# A nanobody on the strands and loops of a DUF386 protein

The surface covered by this nanobody was a set of β-strands bordered by loops, on a DUF386 domain-containing protein from Gammaproteobacteria. It offered a stretch of small side chains, a polar patch rich in histidines, and a scattering of acidic and basic groups. All structures and binding outcomes described here came from a model, and none was measured.

Target sequence: MITGNLSTLTMATLPPVLAGLLARPEHRLAALQARDDGRIQPEGESWFCTLSPACTAPAETRHTEFHRQYLDIQILLTGEEIVHFSCADARNQQAEERKPDLFIVDQPQLPHSVRLQPGDFVIFYPGEAHQALCAAGEAAAVRKSVFKIPLAMLESRA

Starting nanobody: EVQLLESGGGEVQPGGSLRLSCAASGFTDKLLIVHWYRQAPGKQREWVSTIIIPDLIRYASSVKGRFTISRDNAKNTLYLQMSSLRAEDTAVYYCAKGTQFGDDIEDFDYWGQGTLVTVKP

Predicted structure:
């Protein structure tokens, strides 16, 4: 798990491929905030990005998930969100694959949390359990960008 | 048996207006986030508008000021009022609802069959 802010990428000590991706001018906070919602996959890229509004809810109503094939870069664009997570490997826990590469944890134990403000991001590697869209107070609308990065992209030579 | 059913499509002259409806049935949860998407022949599906309860509304830049999304909770129906229509608005229009499973915030579980809008050249 890595967390940081788009305005200070070097402080997050990102893998070079991720730092390069997030440093692109079209991925600055203002550019993402101005962009239409929907899925974006530039021609020839193996990663994709989704921009959408969403609703936060009380943490007890939110599911906990992990992935096996894709890493997440979750970027808050507007509003406020709490993400609960664990740094332990969840891949050997009781879980159901509800959709391709989406595993819902039966009995999650999430000792950590991060409160996101606009421009903040959190990165979850395959196996890191997380519970997104938790309310930081009252349930509220947020807008997010989620990058899905195939694990092979991190294994590529520079 | 969960269904979304679009209606109100048809042919219209440039500058004309149409109102699309999306009737929802079989849902046991509130329709917190509902969307309109469209797909022109040979193109990818593109986002048009979103409504989030209680009153957050967003529009694609290409339709802002011309299209208005609304809903009638009593009828469980979503509307898209389209005005100042252009040839580029010709597409099949879909309503969609997701459940917010996963961190894929637009992974919609429910889509309608679509309704065709044709703006004559």
């Amino acid at each position: 798990m890595i967390t940081g802010n788009l305005s200070t990428l070097t402080m997050a000590t990102l893998p070079p491929v991720l730092a390069g991706l997030l440093a692109r001018p079209e991925h600055r906070l203002a550019a993402l905030q101005a962009r239409d919602d929907g899925r974006i996959q530039p021609e020839g890229e193996s990663w994709f990005c989704t921009l959408s509004p969403a609703c936060t809810a009380p943490a007890e109503t939110r599911h906990t998930e992990f992935h096996r094939q894709y890493l997440d870069i979750q970027i808050l664009l507007t509003g406020e969100e709490i993400v609960h997570f664990s740094c332990a490997d969840a891949r050997n826990q009781q879980a159901e694959e509800r959709k391709p590469d989406l595993f819902i944890v039966d009995q999650p134990q999430l000792p950590h949390s991060v409160r996101l403000q606009p421009g903040d991001f959190v990165i979850f590697y395959p196996g890191e359990a997380h519970q997104a869209l938790c309310a930081a107070g009252e349930a509220a609308a947020v807008r997010k960008s989620v990058f899905k990065i195939p694990l092979a992209m991190l294994e590529s030579r520079a | 048996e969960v269904q979304l059913l679009e209606s109100g499509g048809g042919e219209v002259q440039p500058g004309g207006s149409l109102r699309l409806s999306c009737a929802a049935s079989g849902f046991t949860d509130k329709l917190l986030i509902v969307h309109w998407y469209r797909q022109a022949p040979g193109k990818q599906r593109e986002w048009v508008s979103t409504i989030i309860i209680p009153d957050l509304i967003r529009y694609a830049s290409s339709v802002k000021g011309r299209f208005t999304i609304s809903r009638d909770n009593a009828k469980n129906t979503l509307y898209l009022q389209m005005s100042s229509l252009r040839a580029e608005d010709t597409a099949v229009y879909y309503c969609a609802k997701g459940t917010q499973f996963g961190d894929d915030i637009e992974d919609f579980d429910y889509w309608g069959q679509g309704t065709l809008v044709t703006v004559k050249p």

Residues are numbered sequentially along each chain, without an antibody numbering scheme. At the start, the binder's CDR1 and CDR2 rested on target Pro53, Ala54 and Cys55, while its framework met target Asp36 and Asp37. CDR3 spread over the polar patch and neighbouring strands. Each change was made on the working design, the best one so far, and compared with it.

## CDR3 across the strands and the polar patch

The first design, p.Gln100Glu, left computed binding about where it was. Binder Gln100 had lain against target Ala54 and Leu133 and hydrogen-bonded to the backbone of Cys55. Glutamate kept only the bond from its own backbone to target Arg62. New hydrogen bonds elsewhere in CDR3, to target Arg39 and Lys99, may have offset the losses. The change was not kept.

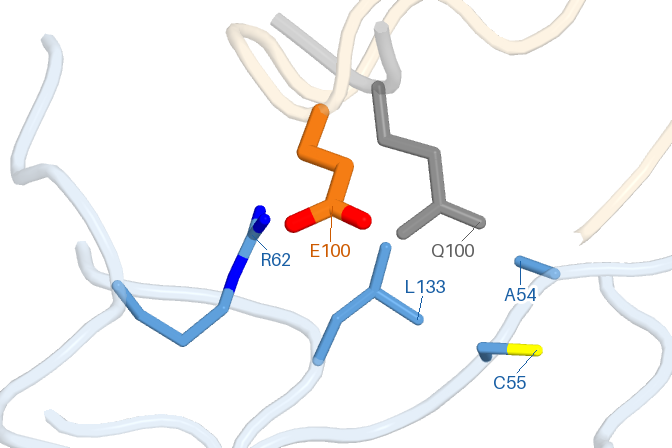
The p.Gln100Glu site, with the old side chain in gray, the new one in orange, and target Ala54, Cys55, Arg62 and Leu133 in blue. Here and below, any dashes link polar atoms that lie close in one sampled model; the text counts only contacts that most of the models share.

With p.Asp103Ser, the prediction was again level. Binder Asp103 had formed hydrogen bonds to target His67, Gln74 and His130 and a salt bridge to Lys148, but it also sat near the acidic Glu65 and Asp72. Serine bonded only to target Glu65 and Gln74, so relief from repulsion plausibly made up for the missing partners. The starting sequence remained the working design.

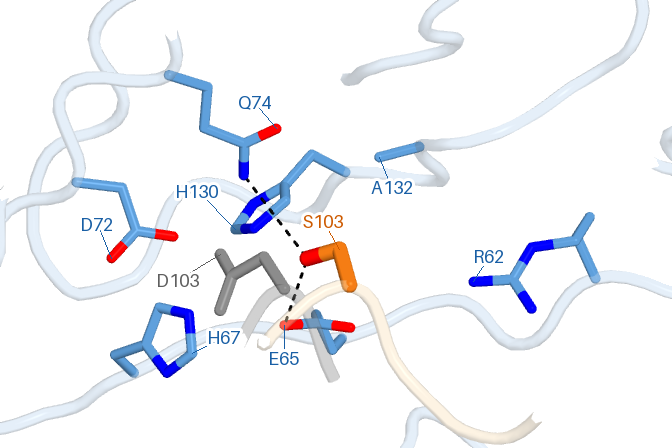
The p.Asp103Ser change among target Glu65, His67, Asp72, Gln74 and His130.

The p.Ile105Asn design came out behind in the prediction. Isoleucine had nestled against target Leu51, Ser52 and Lys144, whereas asparagine touched Ala54 and bonded to the backbone of Pro53. That polar contact was apparently a poor exchange for nonpolar packing.

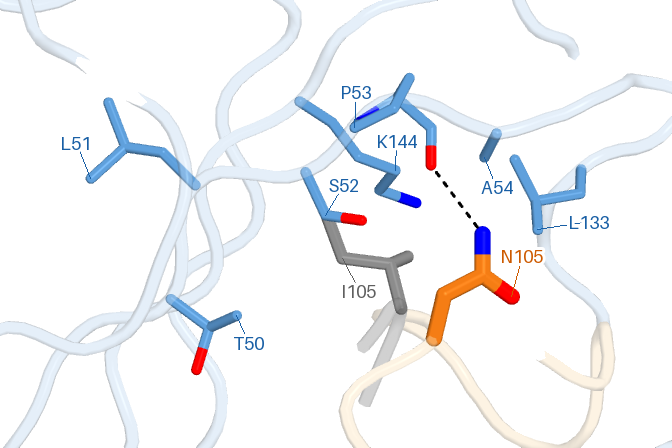
The p.Ile105Asn change beside target Leu51, Ser52, Pro53, Ala54 and Lys144.

Computed binding went up with p.Asp104Thr, which entered the working design. The aspartate had no consistent partner, threonine only grazed target Phe48 and Thr50, and binder Glu106 lost its contact with that same Thr50. These contacts explained little, although removing an unpaired charge from an acidic loop may have helped.

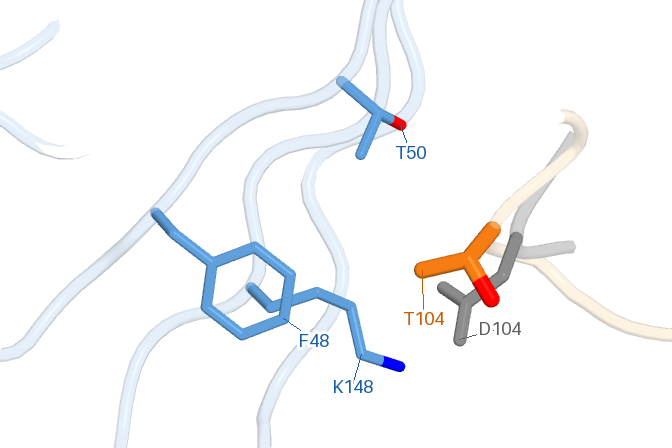
The p.Asp104Thr change near target Phe48, Thr50 and Lys148.

## The flanking loops and the histidine-rich patch

The predicted effect of p.Phe101Tyr was strongly negative. Both rings lay against target His63 and Arg98, but tyrosine lost the backbone hydrogen bond to target Lys99, and binder Asp107 no longer rested on that lysine. The added hydroxyl may have fitted poorly and unsettled this part of CDR3.

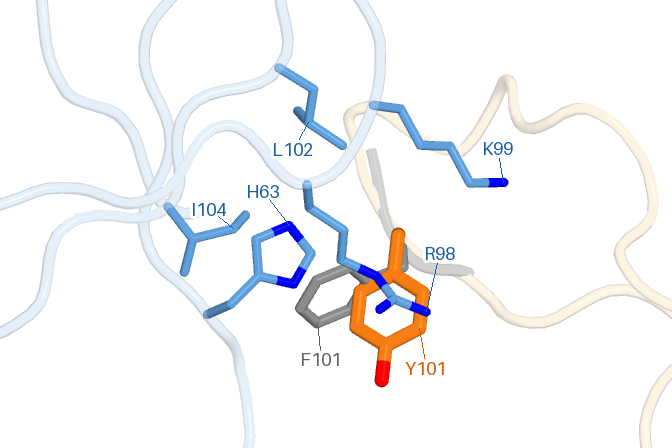
The p.Phe101Tyr change with target His63, Arg98, Lys99, Leu102 and Ile104.

In CDR2, p.Arg58His made the nanobody far less likely to bind, by the model. Arginine had formed a salt bridge with target Asp37 and a hydrogen bond to the backbone of Arg35, while lying against Arg143 despite their shared charge. The histidine design could not be placed reliably, so its contacts were unknown. A shorter, mostly neutral side chain probably could not replace arginine's reach and charge.

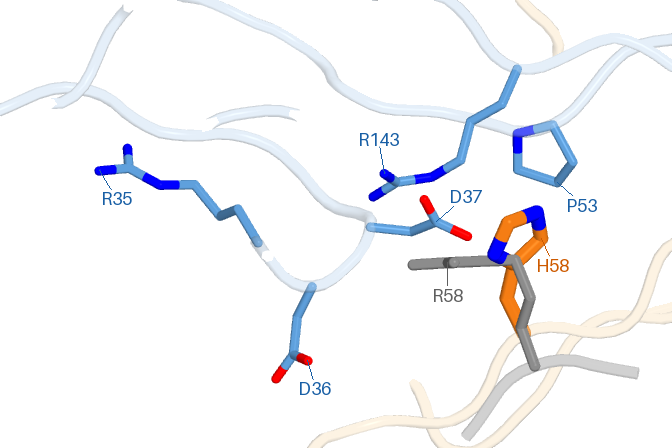
The p.Arg58His site with target Arg35, Asp36, Asp37 and Arg143.

Back in CDR3, p.Gln100Val lowered computed binding. Valine's backbone bonded to target Arg62 and His63, but the glutamine's contacts with Ala54, Cys55 and Leu133 disappeared, as did the packing of binder Asp107 against target Lys99. Glutamate had shed the same glutamine contacts without penalty, so valine's branched, nonpolar shape may have been the difficulty.

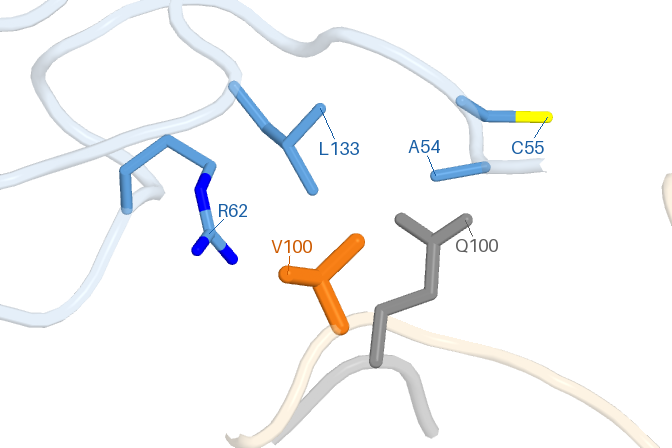
The p.Gln100Val change beside target Ala54, Cys55, Arg62 and Leu133.

The p.Gln100Tyr design also fell behind in the prediction. Tyrosine merely brushed target Arg62, and the nanobody shifted on the surface. Binder Arg58 lost its bond to target Arg35, and binder Asp103 parted from target His67 and Lys148. The bulky ring seemed to disturb contacts well beyond its own site.

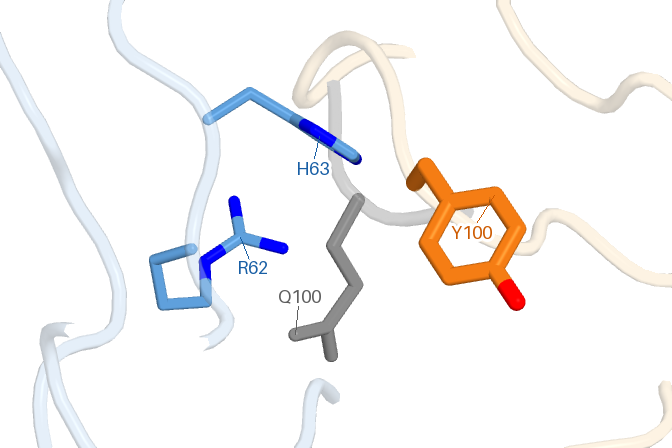
The p.Gln100Tyr change near target Arg62 and His63, with the old binder superimposed on the new pose.

For p.Asp103Glu, the predicted effect was negative. Glutamate kept the hydrogen bond to target Gln74 but lost the contacts with His67, Val146 and Lys148, and it pressed against the like-charged Glu65. Binder Arg58 and Gln100 also lost contacts. Since serine had been tolerated, the extra length of the acid was a likely cause.

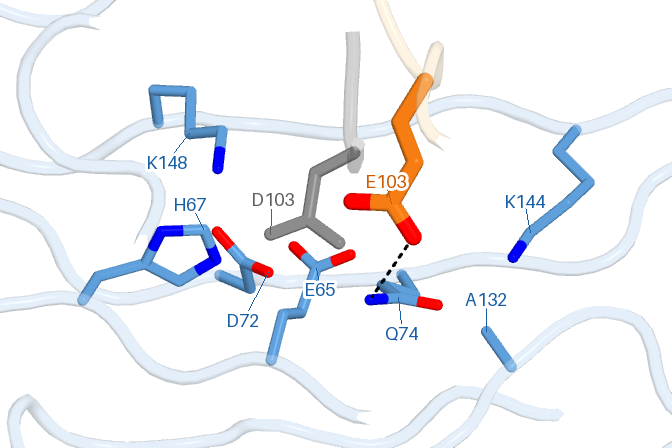
The p.Asp103Glu change among target Glu65, His67, Asp72, Gln74 and Lys148.

Computed binding went down with p.Phe101Trp. Tryptophan stayed against target His63 and Arg98 and reached target Ile104, while its backbone bonded to His63 in place of Lys99. Next door, binder Gln100 lost hold of target Cys55 and Leu133. As with tyrosine, a larger side chain appeared to come at the expense of other CDR3 contacts.

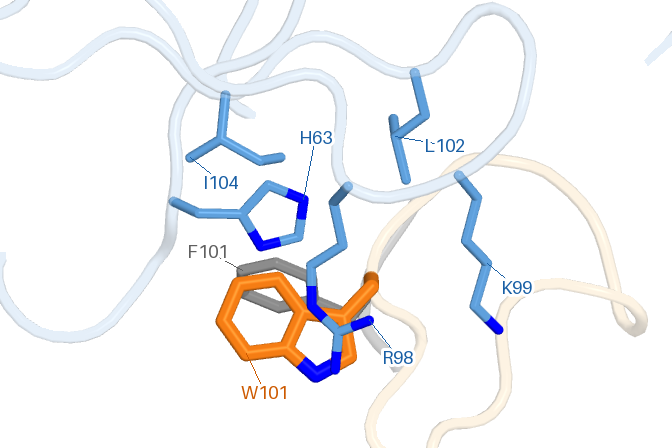
The p.Phe101Trp change with target His63, Arg98, Lys99 and Ile104.

## Around target Arg39 and Thr50

The p.Glu106Leu design drew level in the prediction and was not carried forward. Glutamate had hydrogen-bonded to the backbone of target Arg39 without forming a salt bridge, and leucine simply leaned on that residue. The glutamate's charge had apparently contributed little.

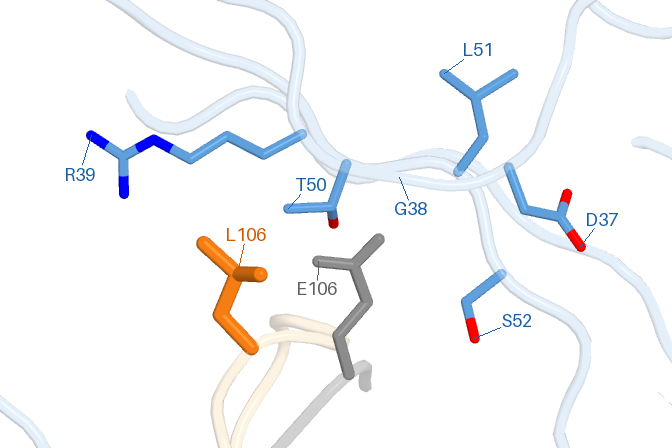
The p.Glu106Leu change near target Gly38, Arg39 and Thr50.

By the model, p.Glu106Asp made the nanobody more likely to bind, and it joined p.Asp104Thr in the working design. In place of the backbone bond, aspartate formed a salt bridge with target Arg39 and fitted against both Arg39 and Thr50 of the target. Shortening the side chain by one methylene seemed to put the charge where it could pair.

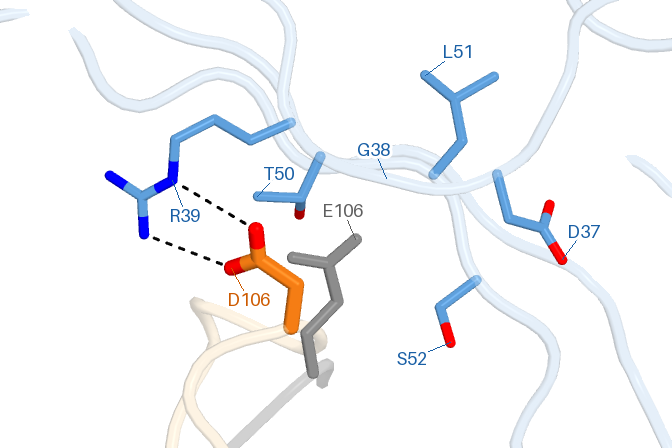
The p.Glu106Asp change near target Gly38, Arg39 and Thr50.

Next, p.Ile105Leu came out ahead in the prediction and was also kept. In this background, isoleucine had touched only target Ser52. Leucine lay across two target strands, Thr50 to Ser52 and Lys144 to Val146, and its backbone bonded to target Thr50. Moving the branch point outward probably improved the fit, enough to outweigh the loss of the salt bridge between binder Asp103 and target Lys148.

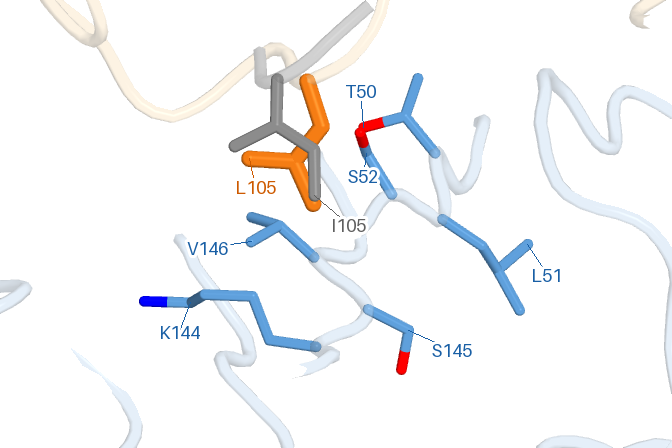
The p.Ile105Leu change with target Thr50 to Ser52 and Lys144 to Val146.

With p.Asp106Asn, computed binding dropped sharply. Asparagine touched target Gly38 and Thr50 but could not form the salt bridge to Arg39, and binder Leu105 lost part of its packing. Because the amide was close to aspartate in size, the result pointed to the value of a well-placed charge, which may also have steadied the neighbouring leucine.

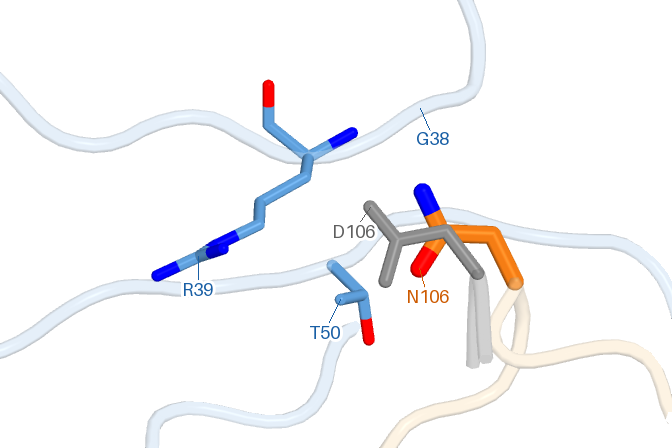
The p.Asp106Asn change beside target Gly38, Arg39 and Thr50.

## The polar patch near target Glu65

Tried on the updated working design, p.Asp103Glu came out far behind in the prediction. Glutamate regained the salt bridge to target Lys148 and kept the bond to His67, but it lost Gln74 and His130 and again pressed on Glu65. Binder Gln100 gained a backbone bond to target His63 while losing Ala54, Cys55 and Leu133. An added salt bridge apparently could not make up for an overlong acid.

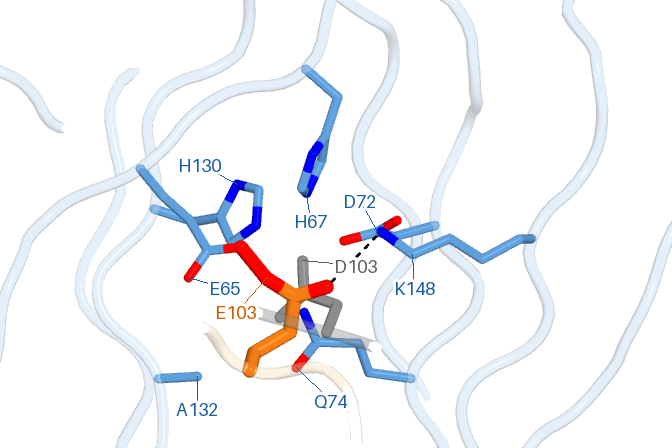
The p.Asp103Glu change among target Glu65, His67, Gln74, His130 and Lys148.

## The interface as a whole

The best design carried p.Asp104Thr + p.Ile105Leu + p.Glu106Asp. It came out far ahead of the starting nanobody in the prediction, with a confidently modelled interface.

Final sequence: EVQLLESGGGEVQPGGSLRLSCAASGFTDKLLIVHWYRQAPGKQREWVSTIIIPDLIRYASSVKGRFTISRDNAKNTLYLQMSSLRAEDTAVYYCAKGTQFGDTLDDFDYWGQGTLVTVKP

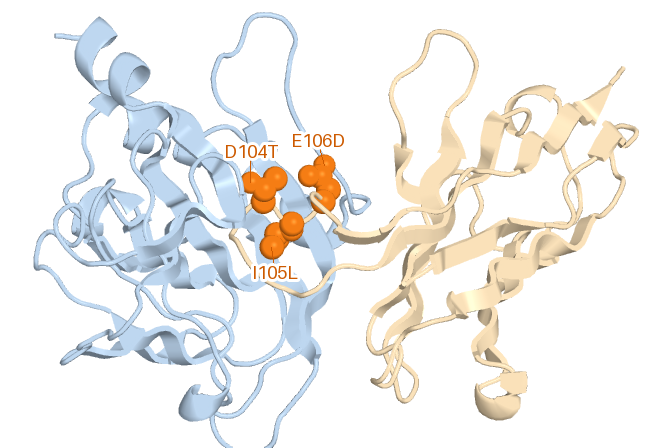
The final complex, with the target in pale blue, the binder in pale orange and the changed side chains as orange spheres.

The predictions favored a close fit between CDR3 and the target's strands: neutral threonine at binder position 104 against target Phe48, leucine at 105 spanning two strands, and a short acid at 106 paired with target Arg39. They also favored keeping binder Arg58 opposite target Asp37, and binder Phe101 against target His63 and Arg98. Binder position 100 accepted glutamine or glutamate, and 103 suited a short polar residue, aspartate or serine. The salt bridges from binder Asp107 and Asp109 to target Lys99 persisted, as did the framework contacts, although no change tested them directly.

On the binder, the predictions disfavored histidine at 58, valine or tyrosine at 100, larger aromatics at 101, a longer acid at 103, and asparagine at 105 or 106. Keeping a residue's chemical class was no guarantee on this surface, where a single methylene or a shifted branch was enough to move computed binding.